# Mutations in a minibinder against a Micrococcaceae DUF6998 domain-containing protein

The surface covered by the binder is built from helices and adjoining loops of a DUF6998 domain-containing protein from Micrococcaceae. It mixes hydrophobic and aromatic side chains with acidic ones and a threonine-bearing loop. All structures and outcomes here are computed predictions, not laboratory measurements.

Target sequence: MGFVNQHNLSNLSDGDLVRLEARLRSEFQHRGLTRTSSDLMGEIAEYAAHRVYGGQLLSPGNPSADIQDSDGHRIQVKSRTLDPTVKRHFSFGSWDFDVAVCLRFDRATNKLQWARKYELDELKGLWSKHPRGYRLTTGRAKQHGRDVTAKFEAVLAQMDSTTSPHLTPSPVLA

Starting 72-residue binder: SKSPMSYEELLQLAKQVAKELRSGMSKKSDKEIKKMIIKHFLKMVFEVLKKEGQIDVSKEEEKEIIKEALSS

The two are predicted to dock like this:
């Protein structure tokens, strides 16, 4: 038992596993084994937004919104997972929502860097048109809207509490 | 040269990886978070295997294998 000490996943929180995914992705990309970006943090962002705002998650194929909150407001969730200095865009394919939330995650760690909330009318003054819809630069996104980073950090921190004091041993990395 | 894994062999590998990940995850973990994590680890494994020439399945087949492994 103890002479071949395999890593134990049960010692890792869900948050630790999310951070591990970032490290493995970076290592595999460095070795030339993977080229595709992960959309893990996009799914995590929608989950977190549902925990922050309540209501219902809408179908993944819904063109207008990802969440309808408990007041009936339709919320579009956009995320990017990027290196700290990289400038990109949040892309919007429709106007059929009431509120957007944009989140930026650090590519190396999958940790939240910031989250901002916008009313649709505010976005119409900020985004630029392109052939497939509208774009809001990550720089402009950070400078506008309401800062909701702390709300999202609180929800995401719950993933770190899944490793209760009653841990079960099991392998953690081979 | 070696033959790529068959669809059924890849499915059994995916089920085993999912089983190992679940056995290591906390009982307090949210079920949807568990699914997201397992799904994305499987996607990463499949991307590596495709790059190494070890599998030759379509994206549709990958999705079906992952879906089945997540439901087991």
């Amino acid at each position: 038992m103890g002479f071949v000490n395999q890593h134990n996943l049960s010692n890792l929180s869900d948050g630790d596993l999310v951070r591990l995914e970032a490290r493995l992705r970076s290592e595999f990309q460095h070795r030339g084994l993977t080229r595709t970006s992960s959309d893990l943090m996009g799914e995590i962002a929608e989950y977190a937004a549902h925990r922050v705002y309540g209501g219902q998650l809408l179908s993944p194929g819904n063109p207008s919104a990802d969440i309808q909150d408990s007041d009936g407001h339709r919320i579009q969730v956009k995320s990017r997972t990027l290196d700290p200095t990289v400038k990109r865009h949040f892309s919007f394919g429709s106007w059929d929502f009431d509120v957007a939330v944009c989140l930026r995650f650090d590519r190396a760690t999958n940790k939240l860097q910031w989250a901002r909330k916008y009313e649709l009318d505010e976005l119409k003054g900020l985004w630029s048109k392109h052939p497939r819809g509208y774009r809001l630069t990550t720089g402009r996104a950070k400078q506008h809207g309401r800062d909701v980073t702390a709300k999202f950090e609180a929800v995401l921190a719950q993933m770190d509490s899944t490793t209760s004091p009653h841990l079960t041993p099991s392998p953690v990395l081979a | 040269s070696k033959s790529p894994m068959s669809y059924e062999e890849l499915l059994q590998l995916a089920k085993q990886v999912a089983k190992e990940l679940r056995s290591g995850m906390s009982k307090k973990s949210d079920k949807e978070i568990k699914k997201m994590i397992i799904k994305h680890f499987l996607k990463m494994v499949f991307e590596v295997l495709k790059k190494e020439g070890q599998i030759d399945v379509s994206k549709e087949e990958e999705k079906e294998i992952i879906k089945e492994a997540l439901s087991s």

Each variant is made from the best design so far and compared with it. Mutations are always in the binder, and target residues are identified as such.

## E47->S, V48->F and E52->M

This variant shows much poorer predicted binding. In the starting design, E47 hydrogen-bonds to target T36 and the backbone of R35 and T36, V48 lies against target F28 and L33, and E52 also touches target L33. The variant has no reliable placement on the target. Serine may be too short or phenylalanine too bulky, but the effects cannot be separated.

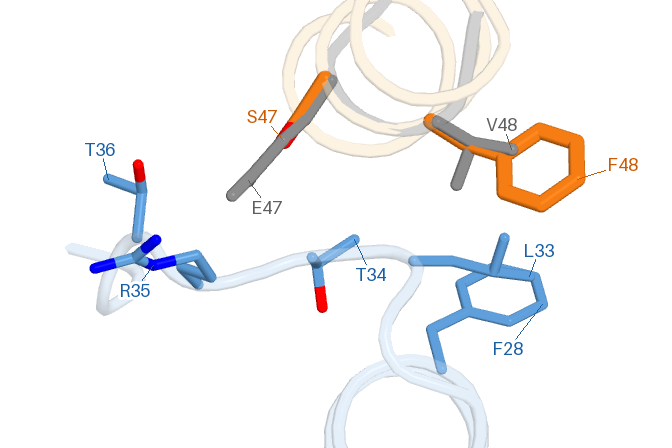
E47->S and V48->F, overlaid on the earlier design's pose near target F28 and L33 to T36, with old side chains gray, new ones orange and target residues blue. Only one of the repeated predictions is pictured each time, with dashes for its possible hydrogen bonds; some don't hold up in repeat predictions, and the text doesn't count them.

## I33->M and K51->N

The predicted effect of this pair is favorable. Binder residue 33, in the second helix, keeps its contacts with target Y47 and M159 and trades target D14 for A48. Where K51 simply rested on target L33, the shorter asparagine hydrogen-bonds to that residue's backbone, a plausible source of the gain. Binder L21, M25 and S26 also gain contacts around target D14 and L17. Both mutations are carried forward.

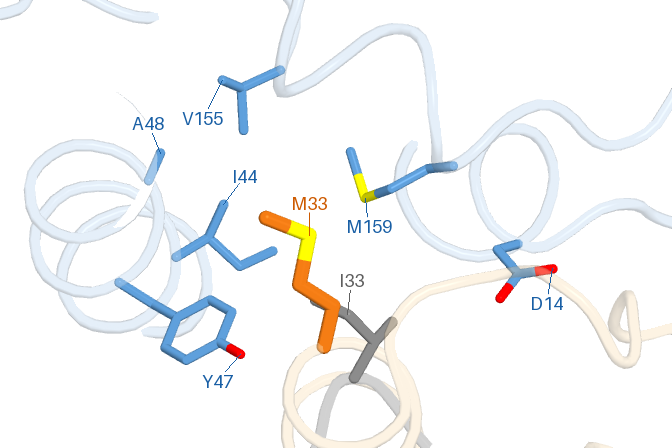
I33->M beside target D14, Y47, A48 and M159.

## S26->R and M44->N

Put simply, these mutations are predicted to make the binder stick far less tightly. Loop residue S26 had a backbone hydrogen bond to target D14, while M44 spanned target E21, L24, R25 and F28. No convincing complex emerges. A short, polar asparagine probably covers this largely nonpolar patch poorly, although the arginine may also contribute.

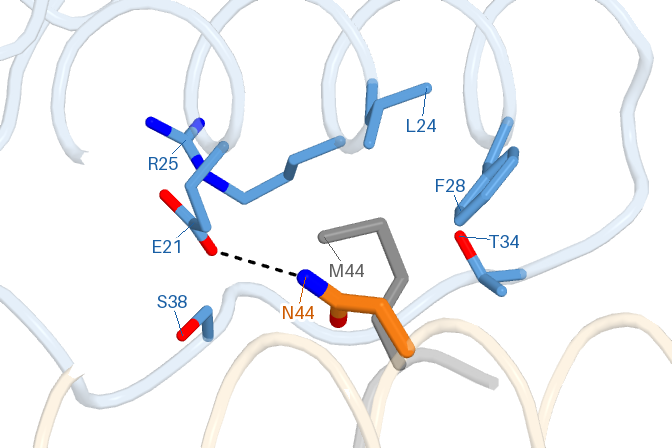
M44->N beside target E21, L24, R25 and F28.

## S26->D and E52->D

Together, these mutations greatly weaken predicted binding. S26 lay beside target D14 and S161, and E52 against target L33, but the variant's position is uncertain. An added negative charge near target D14 could be repulsive, or the shorter side chain at 52 could fail to reach the leucine.

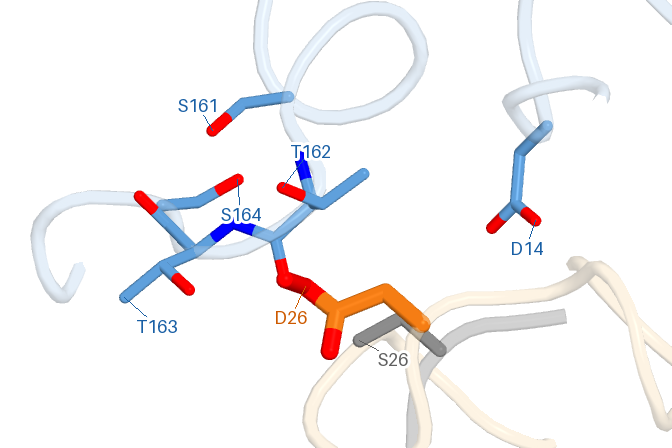
S26->D near target D14 and S161 to S164.

## D30->P, M33->L and M36->I

Modelling places this variant above the best design so far. Proline at loop position 30 gives up a hydrogen bond to target Y47 and a salt bridge with target R51. Binder L33 sits against target D14, Y47 and M159, and I36 retains target E43 and I44 but leaves Y47. S26 picks up target T162, while the contacts that binder L21, M25 and S26 gained earlier disappear.

These contacts do not explain the gain. Proline may stiffen the approach to the second helix, or the branched side chains may fit more snugly. All three mutations are kept.

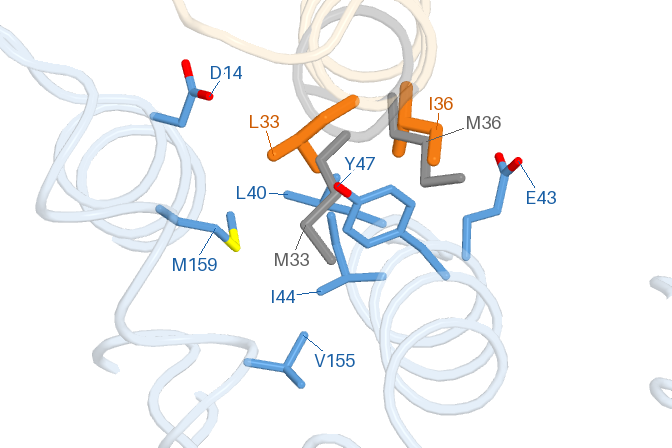
M33->L and M36->I among target D14, E43, I44, Y47 and M159.

## S29->I and E52->I

This variant shows a large drop in predicted binding. Loop residue S29 hydrogen-bonded to target D14, which an isoleucine side chain cannot do, and E52 contacted target L33. Without a dependable model of the complex, loss of the serine hydroxyl is only a possible cause.

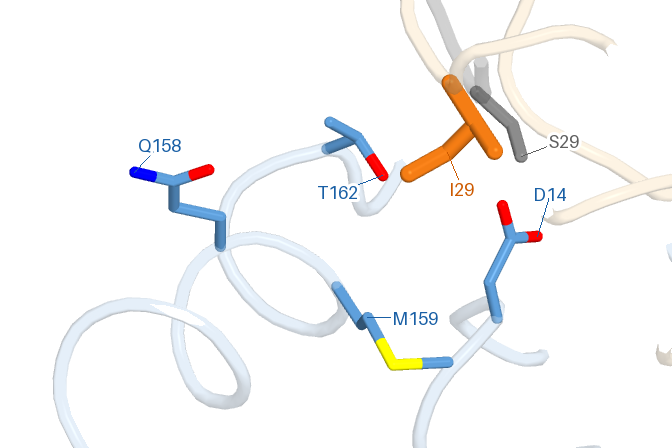
S29->I near target D14, Q158, M159 and T162.

## F41->I and E47->L

The computed effect here is strongly unfavorable. F41 covered target L17, L20 and E21. E47, by now salt-bridged to target R25, also hydrogen-bonded to the target loop at R35 and T36. The variant finds no well-defined pose. Leucine cannot make those polar bonds, and isoleucine may fill the aromatic ring's space poorly.

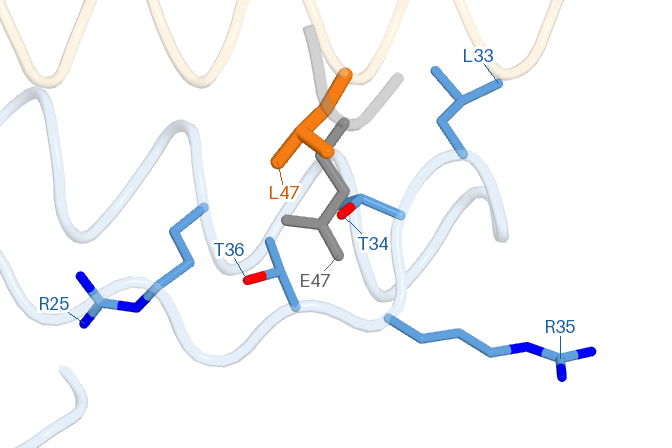
E47->L facing target R25 and L33 to T36.

## S26->D, H40->Q and S71->N

In short, the binder is expected to stick about as tightly as before. Residue 26 trades target T162 for a backbone hydrogen bond to target D14. H40 hydrogen-bonded to target E43, whereas glutamine bonds to target E21 and S38. Residue 71 has no persistent target contact in either form. Elsewhere, binder M25 and F41 gain contacts, E32 leaves target Y47, and E47 loses its salt bridge.

The mutations are not kept. Tolerance of S26->D here casts suspicion on E52->D in the earlier pair, although the backgrounds differ.

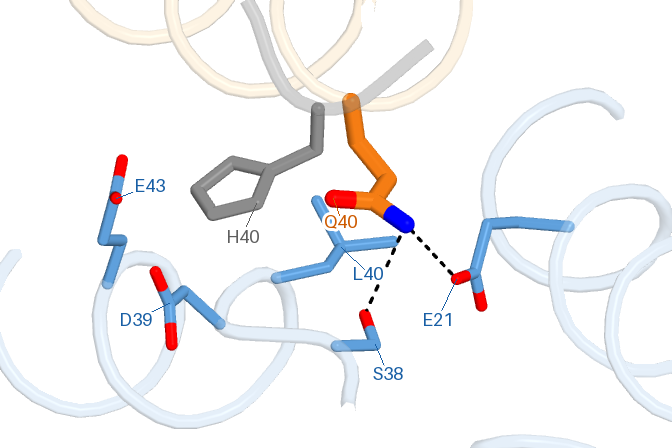
H40->Q among target E21, S38, L40 and E43.

## G24->E and E47->N

These mutations sharply weaken modelled binding. At the end of the first helix, G24 only grazed the target, whereas glutamate contacts target L9 and the backbone of S10. N47 keeps a hydrogen bond to target T36 but loses the R25 salt bridge and the bonds to the loop backbone. Binder N51 adds a bond to the backbone of target G32. Removing the charge at 47 may outweigh these additions, though G24->E could itself be costly.

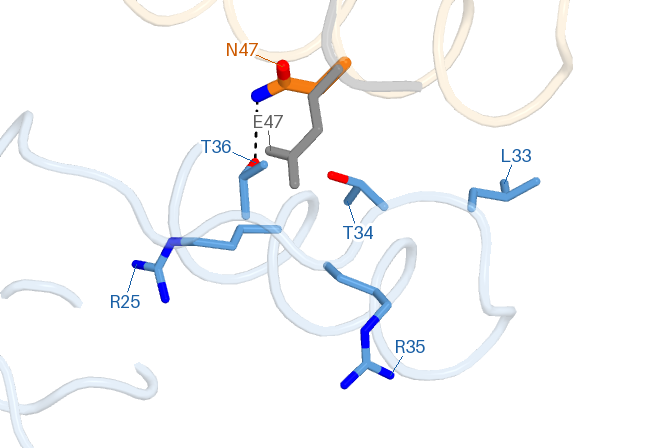
E47->N beside target R25, R35 and T36.

## F41->M, M44->E and N51->D

Prediction puts this variant far below the best design so far. F41 and M44 covered the target helix from L17 to F28, and N51 bonded to the backbone of target L33. No trustworthy pose remains. Glutamate at 44 would bring charge onto a nonpolar patch beside target E21, and aspartate at 51 lacks asparagine's hydrogen-bond donor. Either could matter, as could losing the ring at 41.

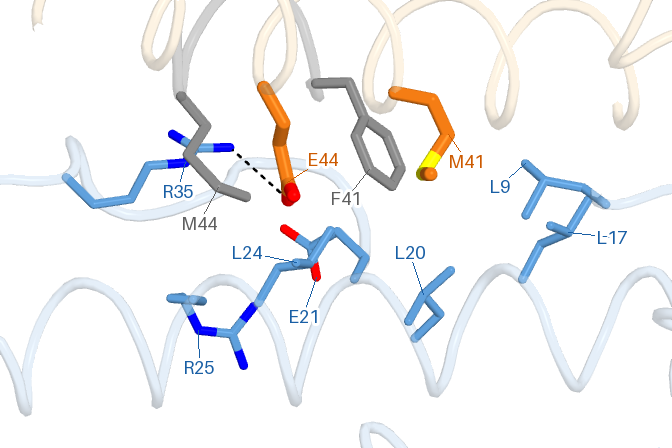
F41->M and M44->E near target L17, L20, E21, L24 and R25.

## K28->R and E32->D

This variant shows essentially unchanged predicted binding. Loop residue 28 brushes target P165 as lysine and target S164 as arginine, and residue 32 rests on target Y47 in both forms. Both mutations preserve charge and alter the contacts little, which may explain the tie. Neither is retained.

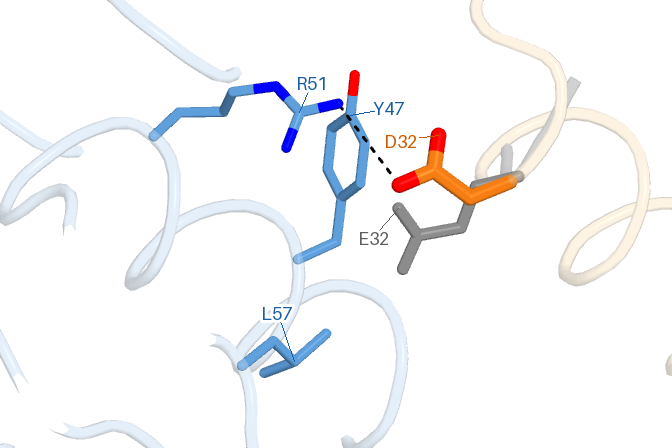
E32->D near target Y47, R51 and L57.

## H40->G and E47->D

The modelled effect of these mutations is favorable. Glycine gives up histidine's contacts with target D39 and E43 and only skims target E21, R25 and L40. D47 loses the bonds to the loop backbone but keeps the salt bridge with target R25 and the hydrogen bond to target T36. New contacts join binder K39 to target E43, V48 to target T34, and N51 to the backbone of target G32.

The smaller residues may let the helix settle closer while preserving the charge at 47. Neither is tested alone, and both are carried forward.

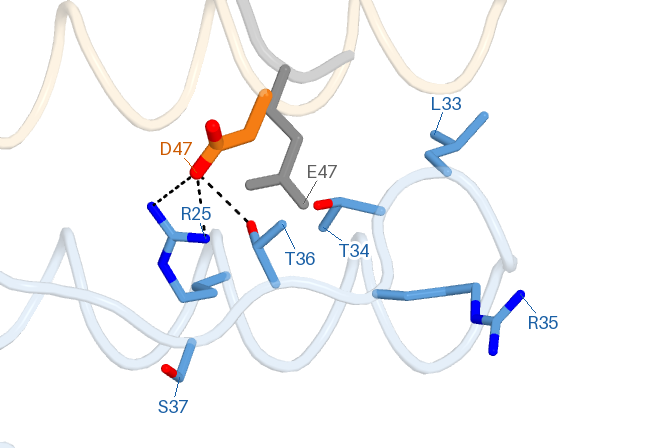
E47->D beside target R25 and T36.

## I36->V and K39->E

Simply put, the binder is predicted to hold the target much less tightly. I36 lay against target E43, I44 and Y47, and K39 formed a salt bridge with target E43. The variant cannot be placed reliably. Charge reversal probably turns that attraction into repulsion, and valine may also leave a gap.

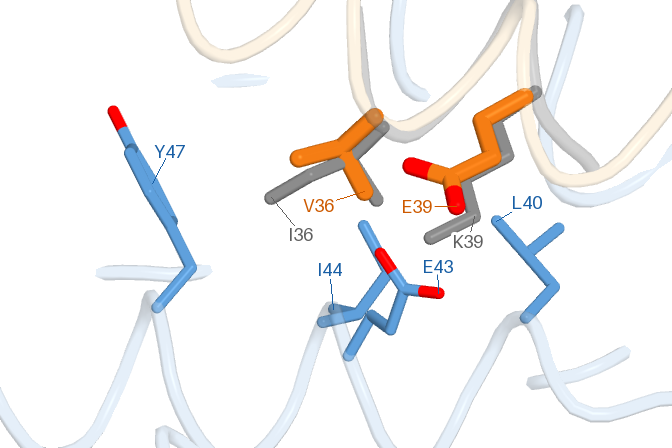
I36->V and K39->E, overlaid on the earlier design's pose near target L40, E43, I44 and Y47.

## S29->Q and K43->F

This pair greatly weakens computed binding. Q29 still touches target D14 but lacks serine's hydrogen bond. F43 gives up lysine's salt bridge with target D39 and makes only glancing contact with target R25. Binder K28 gains target T162, but the K39 and V48 contacts just acquired are lost. Removing polar bonds to these acidic target residues is a likely cause.

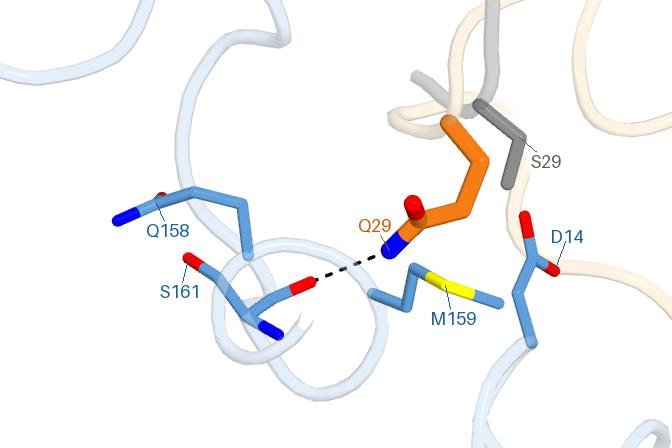
S29->Q near target D14, Q158, M159 and S161.

## Y7->F and E32->I

Modelling places this variant about level with the best design so far. Residue 7, in the first helix, has no lasting target contact before or after. Isoleucine at 32 leans on target Y47 as glutamate did, suggesting that this contact needs no charge. The mutations are not kept.

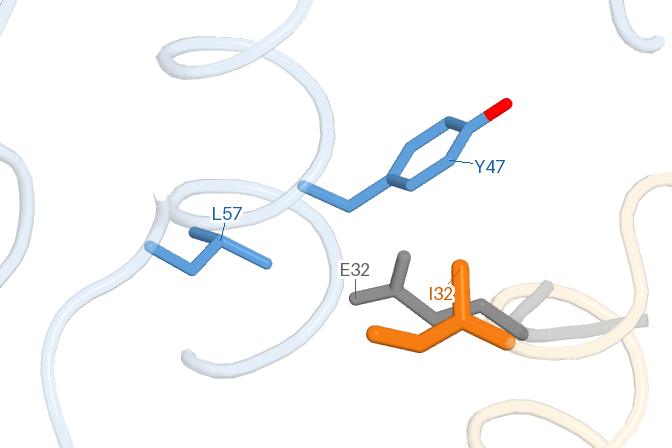
E32->I beside target Y47 and L57.

## G24->V, S29->R and E32->K

This variant shows far poorer predicted binding. V24 contacts target L9 and S10, which glycine scarcely reached, and K32 stays on target Y47. R29 touches target D14 and bonds to the backbone of target S161, but serine's hydrogen bond to D14 is gone. That loss may matter more than the added contacts, although the other mutations could share responsibility.

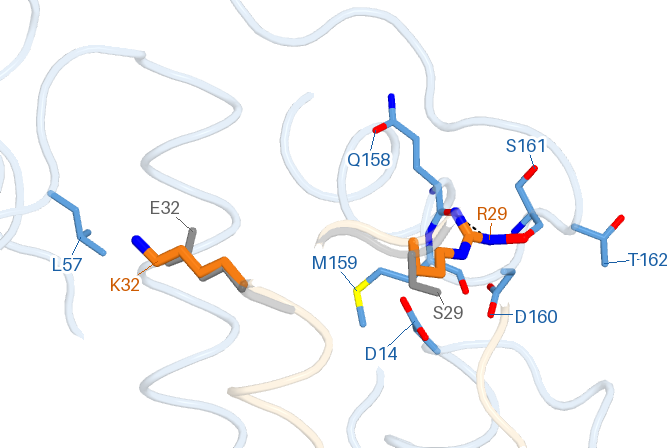
S29->R and E32->K near target D14, L57 and Q158 to T162.

## The best design and what the target favors

The best design overall differs from the start by D30->P, I33->L, M36->I, H40->G, E47->D and K51->N. Its predicted binding is far better, and its interface is modelled with confidence.

Final sequence: SKSPMSYEELLQLAKQVAKELRSGMSKKSPKELKKIIIKGFLKMVFDVLKNEGQIDVSKEEEKEIIKEALSS

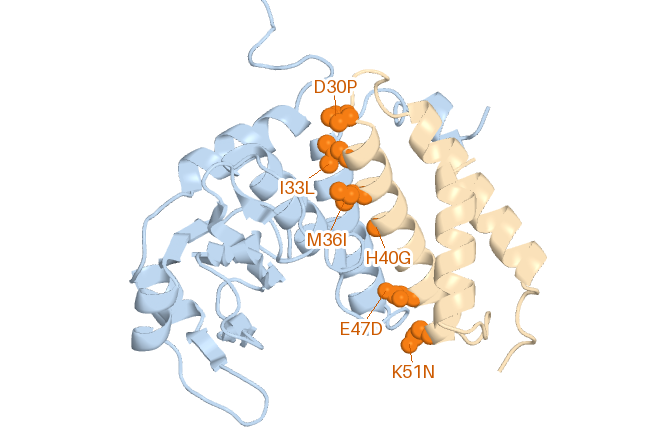
The whole final complex, with the target pale blue, the binder pale orange and side chains that differ from the start as orange spheres.

The predictions favor a hydrophobic face on the binder's second helix. L33, I36 and I37 cover the region around target L17, I44, Y47 and M159, while F41, M44 and V48 follow the target helix from L17 to F28.

Around this face, they favor matched polar groups: serine at 29 for target D14, lysines at 39 and 43 for target E43 and D39, an acid at 47 for target R25 and T36, and asparagine at 51 for the backbone of target G32 and L33. Position 32 accepts an acid or isoleucine, and position 40 can be as small as glycine.

The predictions argue against polar residues at 44, loss of the acid at 47 or the lysines at 39 and 43, and larger residues at 24 or 29. Every variant that replaces F41 or E52 also fares much worse. Because mutations always come in combination, each of these preferences is an inference.